Engineer: The binder covers a patch of charged loops and largely hydrophobic helices on a Thermaceae flavodoxin/nitric oxide synthase, possibly one domain of the protein.

The target sequence: MTDKPILIAYATRTGTTREIAEALGAGMARRRAQVEVKRMEDVDDLGRYVAAILGSAVREEMWLPEAIEFVRRHQEELRKIPVFYYVVSMTLANDTPQRAQEVLGYLRPVRALVEPVDIGLFAGALDKGKLSPVIRLMLTKKGFPEGDWRDWDAVRAWGERVWQLLRQEEMSGF

The starting minibinder, 68 residues long: MSRREFKRRLFEDEKDEYRPYLTEEYFDLAEDLFEELLDIESIFTLEEFEELIEEMFEEVYEMYERSR

This is the structural model for those sequences.
């Protein structure tokens, strides 16, 4: 790998997307890659990175607006390096091929801006303790369970796949 | 109509039913709660989401009544 770091940047509302970014970053660090894990709003210069892994939660069947805007603002720089997307959606709590296709469709706006090398699709979590007291009460009254549907083995496997694809990119001279 | 527009409309329709009963402070609270529901909306059917909007306003109204 070059001496430029890999960027992992995320947009999140409840933290589940950040936690996946941190796990991906830890995997890259174990492989002795230089990696920076940041909120998208904290990224100001993409010229210093060799690759970007960009992740967002889903709202209203799309990436978060701030994540789409991040890609739009930086699309010229992002087109110069390998880019990977991941999406975190509770739609995948019941993981079926139909649900995966729905979640893949949520990426259409950002893919129109910058086409990624690969895409990771991950379920999220519902931790009622992270919700406001009113929402927590409502969900409890209605019998909605909390849970964590994230498949950490799948996250690690995708991180490995990203690493292998980056090594292929380096060897091929893209 | 997009799903966002439809869900906003559900919120606005319920808000209109409560307009004679709540102050601006409590409508601001309802808006914040609605935004929080949108962050986790994907686990709900549309029917479940509509029920949650109704319950949300009932809870906000009870808070208002308790504060009077």
């Amino acid at each position: 790998m070059t001496d430029k770091p890999i960027l992992i940047a995320y947009a999140t509302r409840t933290g589940t997307t950040r936690e996946i970014a941190e796990a991906l970053g830890a995997g890259m660090a174990r492989r002795r890659a230089q990696v920076e894990v940041k909120r998208m709003e904290d990224v100001d210069d993409l010229g210093r990175y060799v690759a970007a892994i960009l992740g967002s939660a889903v709202r209203e069947e799309m990436w978060l607006p701030e994540a789409i805007e991040f890609v739009r603002r930086h699309q010229e720089e992002l087109r110069k390096i390998p880019v990977f997307y991941y999406v975190v959606s509770m739609t995948l709590a019941n993981d079926t091929p139909q649900r995966a296709q729905e979640v893949l469709g949520y990426l259409r706006p950002v893919r129109a801006l910058v086409e990624p090398v690969d895409i990771g699709l991950f379920a999220g979590a519902l931790d009622k303790g992270k919700l406001s007291p009113v929402i927590r009460l409502m969900l409890t009254k209605k019998g909605f369970p909390e849970g964590d549907w994230r498949d950490w083995d799948a996250v690690r496997a995708w991180g490995e796949r990203v690493w292998q694809l980056l090594r292929q990119e380096e060897m091929s001279g893209f | 109509m997009s799903r966002r527009e439809f869900k906003r409309r559900l919120f606005e329709d319920e808000k209109d039913e409560y307009r004679p009963y709540l102050t601006e402070e409590y409508f601001d609270l309802a808006e914040d709660l609605f935004e929080e529901l949108l962050d986790i909306e994907s686990i709900f059917t549309l029917e479940e989401f509509e029920e949650l909007i109704e319950e949300m306003f009932e809870e906000v109204y009870e808070m208002y009544e308790r504060s009077r």

Analyst: All three binder helices reach that patch. The structures and outcomes here are computed rather than measured, and real binding may differ.

Engineer: What happens with E36→K and E55→R in the binder?

Analyst: The pair is predicted to be severely damaging. Binder E36, in helix 2, hydrogen-bonds to target S132, while E55, in helix 3, forms a salt bridge with target K141. The mutant cannot be placed reliably, so its contacts are unknown. Reversing the charges plausibly spoils those pairings.

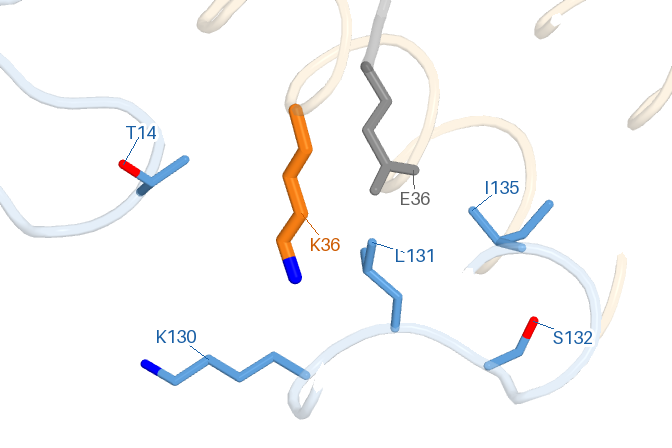
E36→K near target L131, S132 and I135, with the old side chain gray, the new one orange and target residues blue. The close-ups each come from a single predicted structure, whose polar contacts are dashed; only those that persist from model to model count as bonds in the text.

Engineer: And E41→W with E55→Q?

Analyst: This mutant is predicted to destabilize the complex. Binder W41 rests against target E61 but gives up the glutamate's hydrogen bond to the target's E60 backbone. The uncharged Q55 stays against target M138 without bridging to K141. Binder D39 also loses target R13, so several lost polar contacts may contribute.

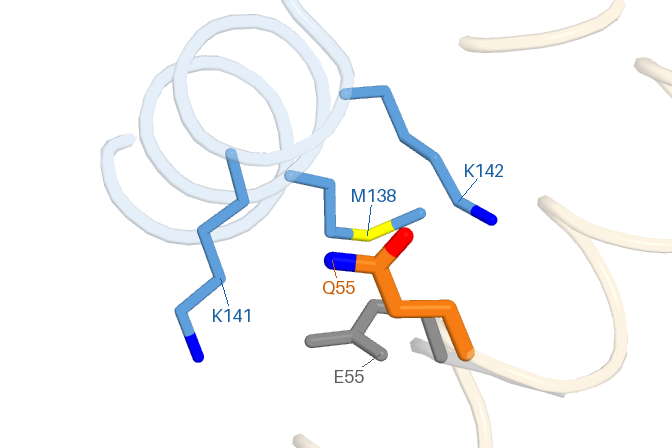
E55→Q beside target M138, K141 and K142.

Engineer: What about the neighbours L38→F and D39→E?

Analyst: They are predicted to destabilize it greatly, so the starting design stays. Binder L38 lies against target R59 and E60, and D39 pairs with target R13 and R59. Both replacements are larger and might crowd this spot, though the mutant's position is too uncertain to show that.

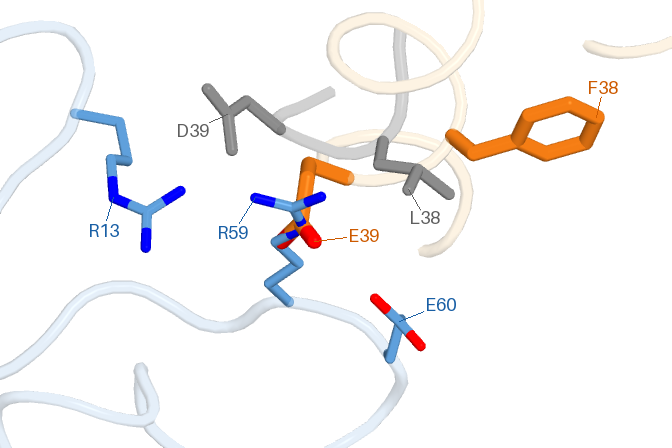
L38→F and D39→E laid onto the earlier design's pose, near target R13, R59 and E60.

Engineer: How do R8→H and S42→D fare?

Analyst: They are predicted to be advantageous, making this the best design so far. In binder helix 1, R8 has no steady partner, whereas H8 hydrogen-bonds to target E60. Binder D42 keeps serine's contact with target M90 and adds hydrogen bonds to target S89 and the M90 backbone. A carboxylate is a good acceptor for such groups, but either mutation could supply the gain.

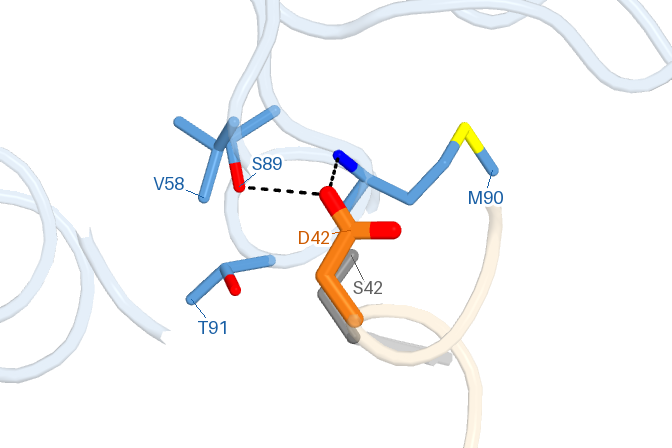
S42→D beside target S89, M90 and T91.

Engineer: On that design, what do I43→M and M63→I do?

Analyst: Together they are predicted to stabilize the complex, and both are carried forward. Binder I43 touches target M90, and the longer, more flexible methionine reaches target L126 as well. Binder position 63 only grazes target V134 with either side chain. Fuller hydrophobic packing at 43 is a plausible reason, though it is not isolated.

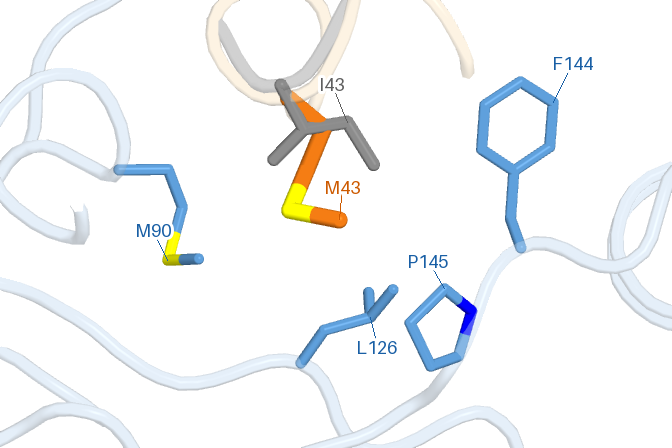
I43→M among target M90, L126, F144 and P145.

Engineer: What of D39→V with L52→M?

Analyst: That is predicted to be very damaging. Valine cannot form aspartate's salt bridges to target R13 and R59, and binder E35 loses its own bridge to R59. Binder M52 keeps target M138 but trades leucine's contacts with target L139 and F144 for K142. Both charge pairing and hydrophobic fit appear to suffer.

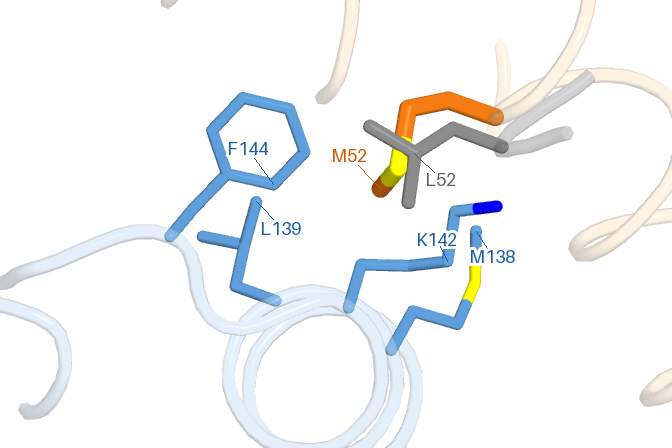
L52→M near target M138, L139, K142 and F144.

Engineer: And D42→S with F44→Y?

Analyst: A large destabilization is predicted. Returning binder position 42 to serine removes the hydrogen bonds to target S89 and M90. In the binder's loop, Y44 meets target L139 and F144 as phenylalanine does. The lost bonds are the visible change, but a hydroxyl in hydrophobic surroundings could also be costly.

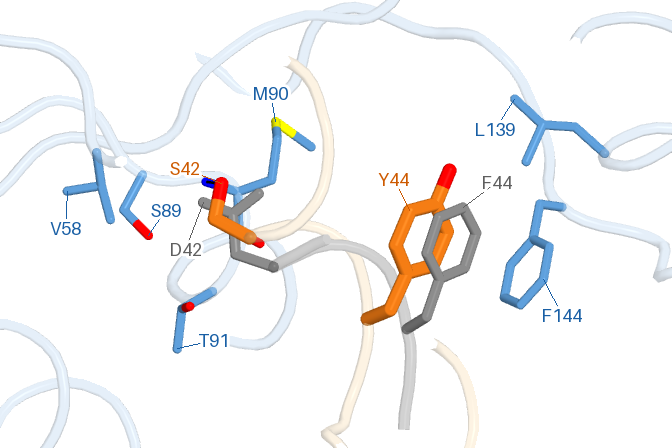
D42→S and F44→Y with target S89, M90, L139 and F144.

Engineer: What follows from R9→Q and E41→N?

Analyst: They are predicted to be tolerated, with essentially no change, and are not kept. Binder position 9 has no lasting target contact either way. N41 loses the hydrogen bond to the target's E60 backbone, while binder D42 gains a backbone bond to target T91 and M43 reaches target F144. Either the lost bond is dispensable or those gains offset it.

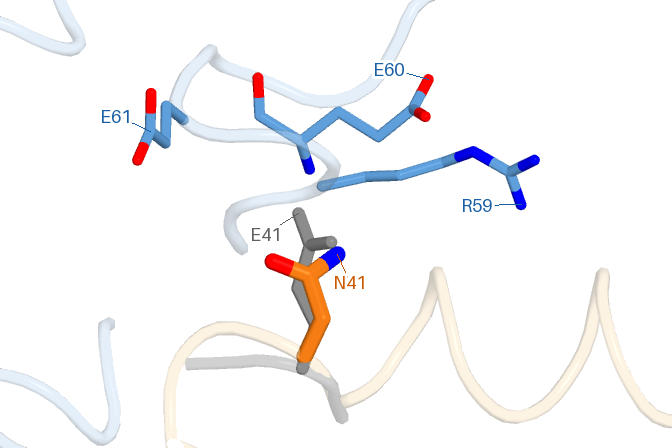
E41→N beside target R59, E60 and E61.

Engineer: How about L38→A and M56→S?

Analyst: This mutant is predicted to be highly damaging. Alanine hardly reaches target R59, where leucine covers both R59 and E60. Serine only brushes target M138, against which binder M56 normally rests. Binder H8 also loses its bond to target E60. The shorter side chains probably leave the interface underfilled.

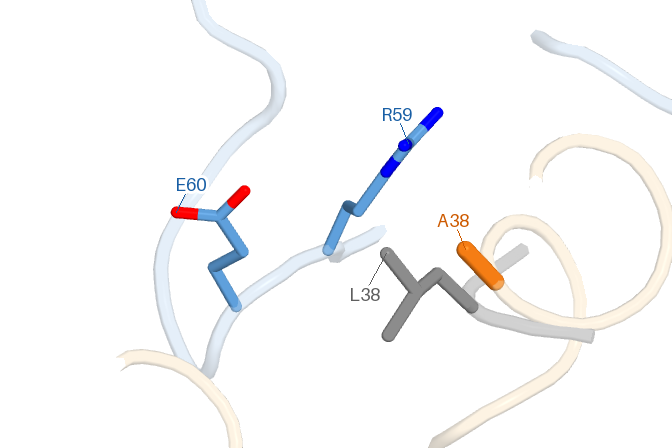
L38→A next to target R59 and E60.

Engineer: And K7→R with E51→D?

Analyst: These are predicted to stabilize the complex, and they join the best design so far. Binder K7 has no consistent partner, but R7 lies against target E60 and forms salt bridges with E60 and E61. Arginine's broad guanidinium group may span these acids better than lysine's amine. Binder position 51 scarcely meets target K142 before or after, so R7 is the likelier contributor, without proof.

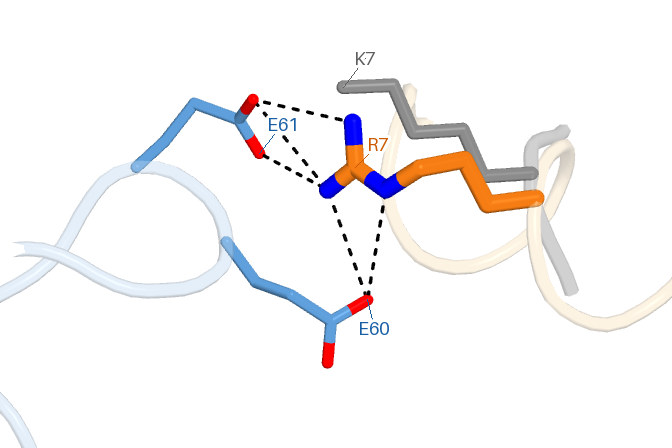
K7→R beside target E60 and E61.

Engineer: What do R3→Y and E41→V do from there?

Analyst: They are predicted to destabilize the complex sharply. Binder Y3 touches target E60 and E61 but lacks arginine's salt bridges to target E61 and E102. V41 loses the bond to the target's E60 backbone, and binder R4 lets go of E60 too. Weaker charge pairing along helix 1 may explain much of this.

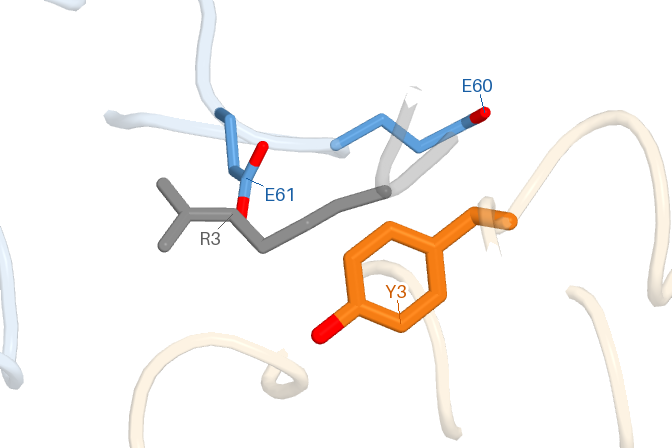
R3→Y near target E60 and E61, with the old binder laid onto the new pose.

Engineer: What about E36→L with D51→Q?

Analyst: The combination is predicted to be severely damaging. Binder L36 still touches target I135, but its hydrocarbon side chain cannot hydrogen-bond to target S132 and its backbone as glutamate does. Position 51 remains marginal to target K142. Both mutants that replace binder E36 fare badly, suggesting a polar anchor, although each carries another mutation.

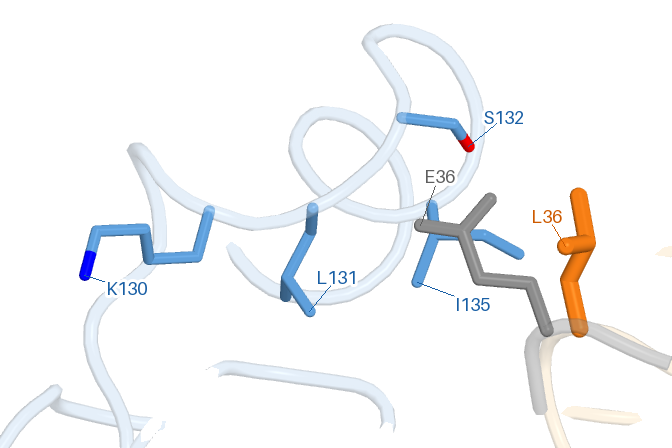
E36→L near target L131, S132 and I135.

Engineer: And E35→A with E48→L?

Analyst: Strong destabilization is predicted. Alanine removes the salt bridge from binder E35 to target R59, and binder R7 loses its bridge to target E60. L48 lies against target F144, as glutamate already does, so the added hydrophobicity finds no new partner. The lost charge pairs seem the likelier cause.

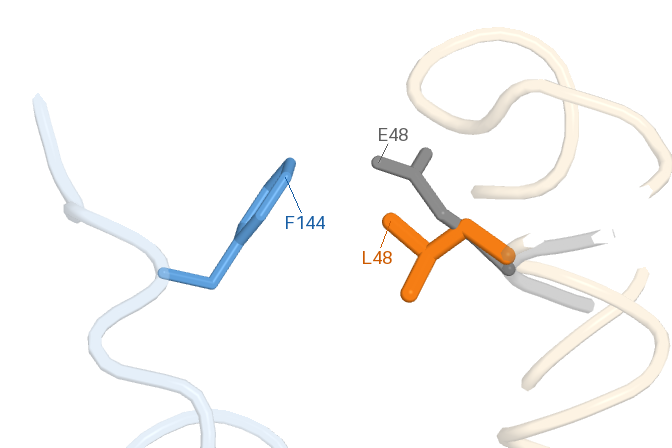
E48→L beside target F144.

Engineer: How do E41→D and D51→N fare?

Analyst: They are predicted to be very damaging. Binder D41 retains the bond to the target's E60 backbone, and N51 loses only a faint contact with target K142, which hardly explains the outcome. However, binder R7 loses its salt bridges to target E60 and E61, so the effect may be indirect.

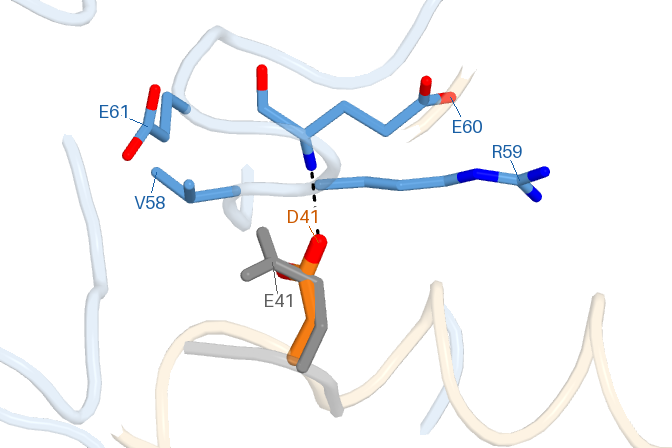
E41→D among target V58, R59, E60 and E61.

Engineer: What happens with L33→K and E41→W?

Analyst: The pair is predicted to destabilize the complex and is not kept. Binder K33 retains leucine's contacts with target V134 and I135 and adds a hydrogen bond to target S132. W41 bonds to the target backbone at V58 instead of E60, spreading over V58 through E61 and Y106. Binder R7 no longer lies against target E60, but the contacts do not clearly explain the decline. Touching more surface need not mean a better fit.

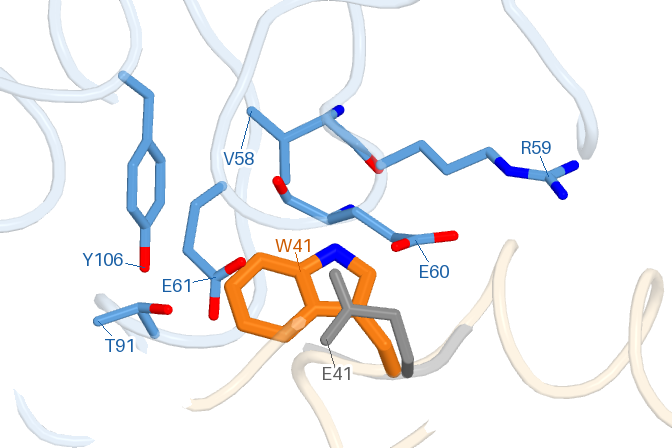
E41→W with target V58, R59, E60, E61 and Y106.

Engineer: Which design is best overall?

Analyst: The one carrying K7→R, R8→H, S42→D, I43→M, E51→D and M63→I. Together these are predicted to stabilize the complex greatly relative to the start, and the interface is modelled with confidence.

Its sequence: MSRREFRHRLFEDEKDEYRPYLTEEYFDLAEDLFEELLDIEDMFTLEEFEDLIEEMFEEVYEIYERSR

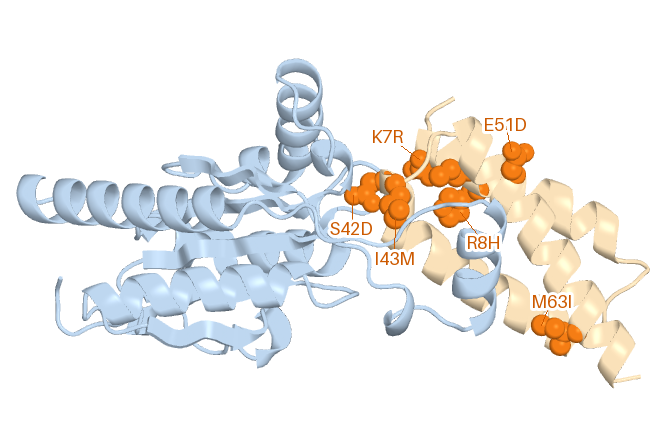
The whole final complex, with the target pale blue, the binder pale orange and side chains that differ from the start as orange spheres.

Engineer: So what does this target want from a binder?

Analyst: The predictions favor charge matching beside close hydrophobic packing, though paired mutations leave individual roles uncertain. On binder helix 1, they favor arginines at 3, 4 and 7 facing target E60 and E61, with H8 as a hydrogen-bond partner. On helix 2, they favor acids: E35 and D39 for the target's arginines, E36 for target S132, and D42 for target S89 and the M90 backbone.

For packing, they favor binder L38 against target R59 and E60, M43 against target M90 and L126, and F44, L52 and M56 over the target's M138, L139 and F144 patch. Binder E55 pairs with target K141 alongside.

They disfavor neutralizing or reversing those paired charges, or shrinking the hydrophobic side chains. At binder position 41, asparagine appears tolerated, but no replacement tried, even a broadly contacting tryptophan, gives a predicted advantage over glutamate.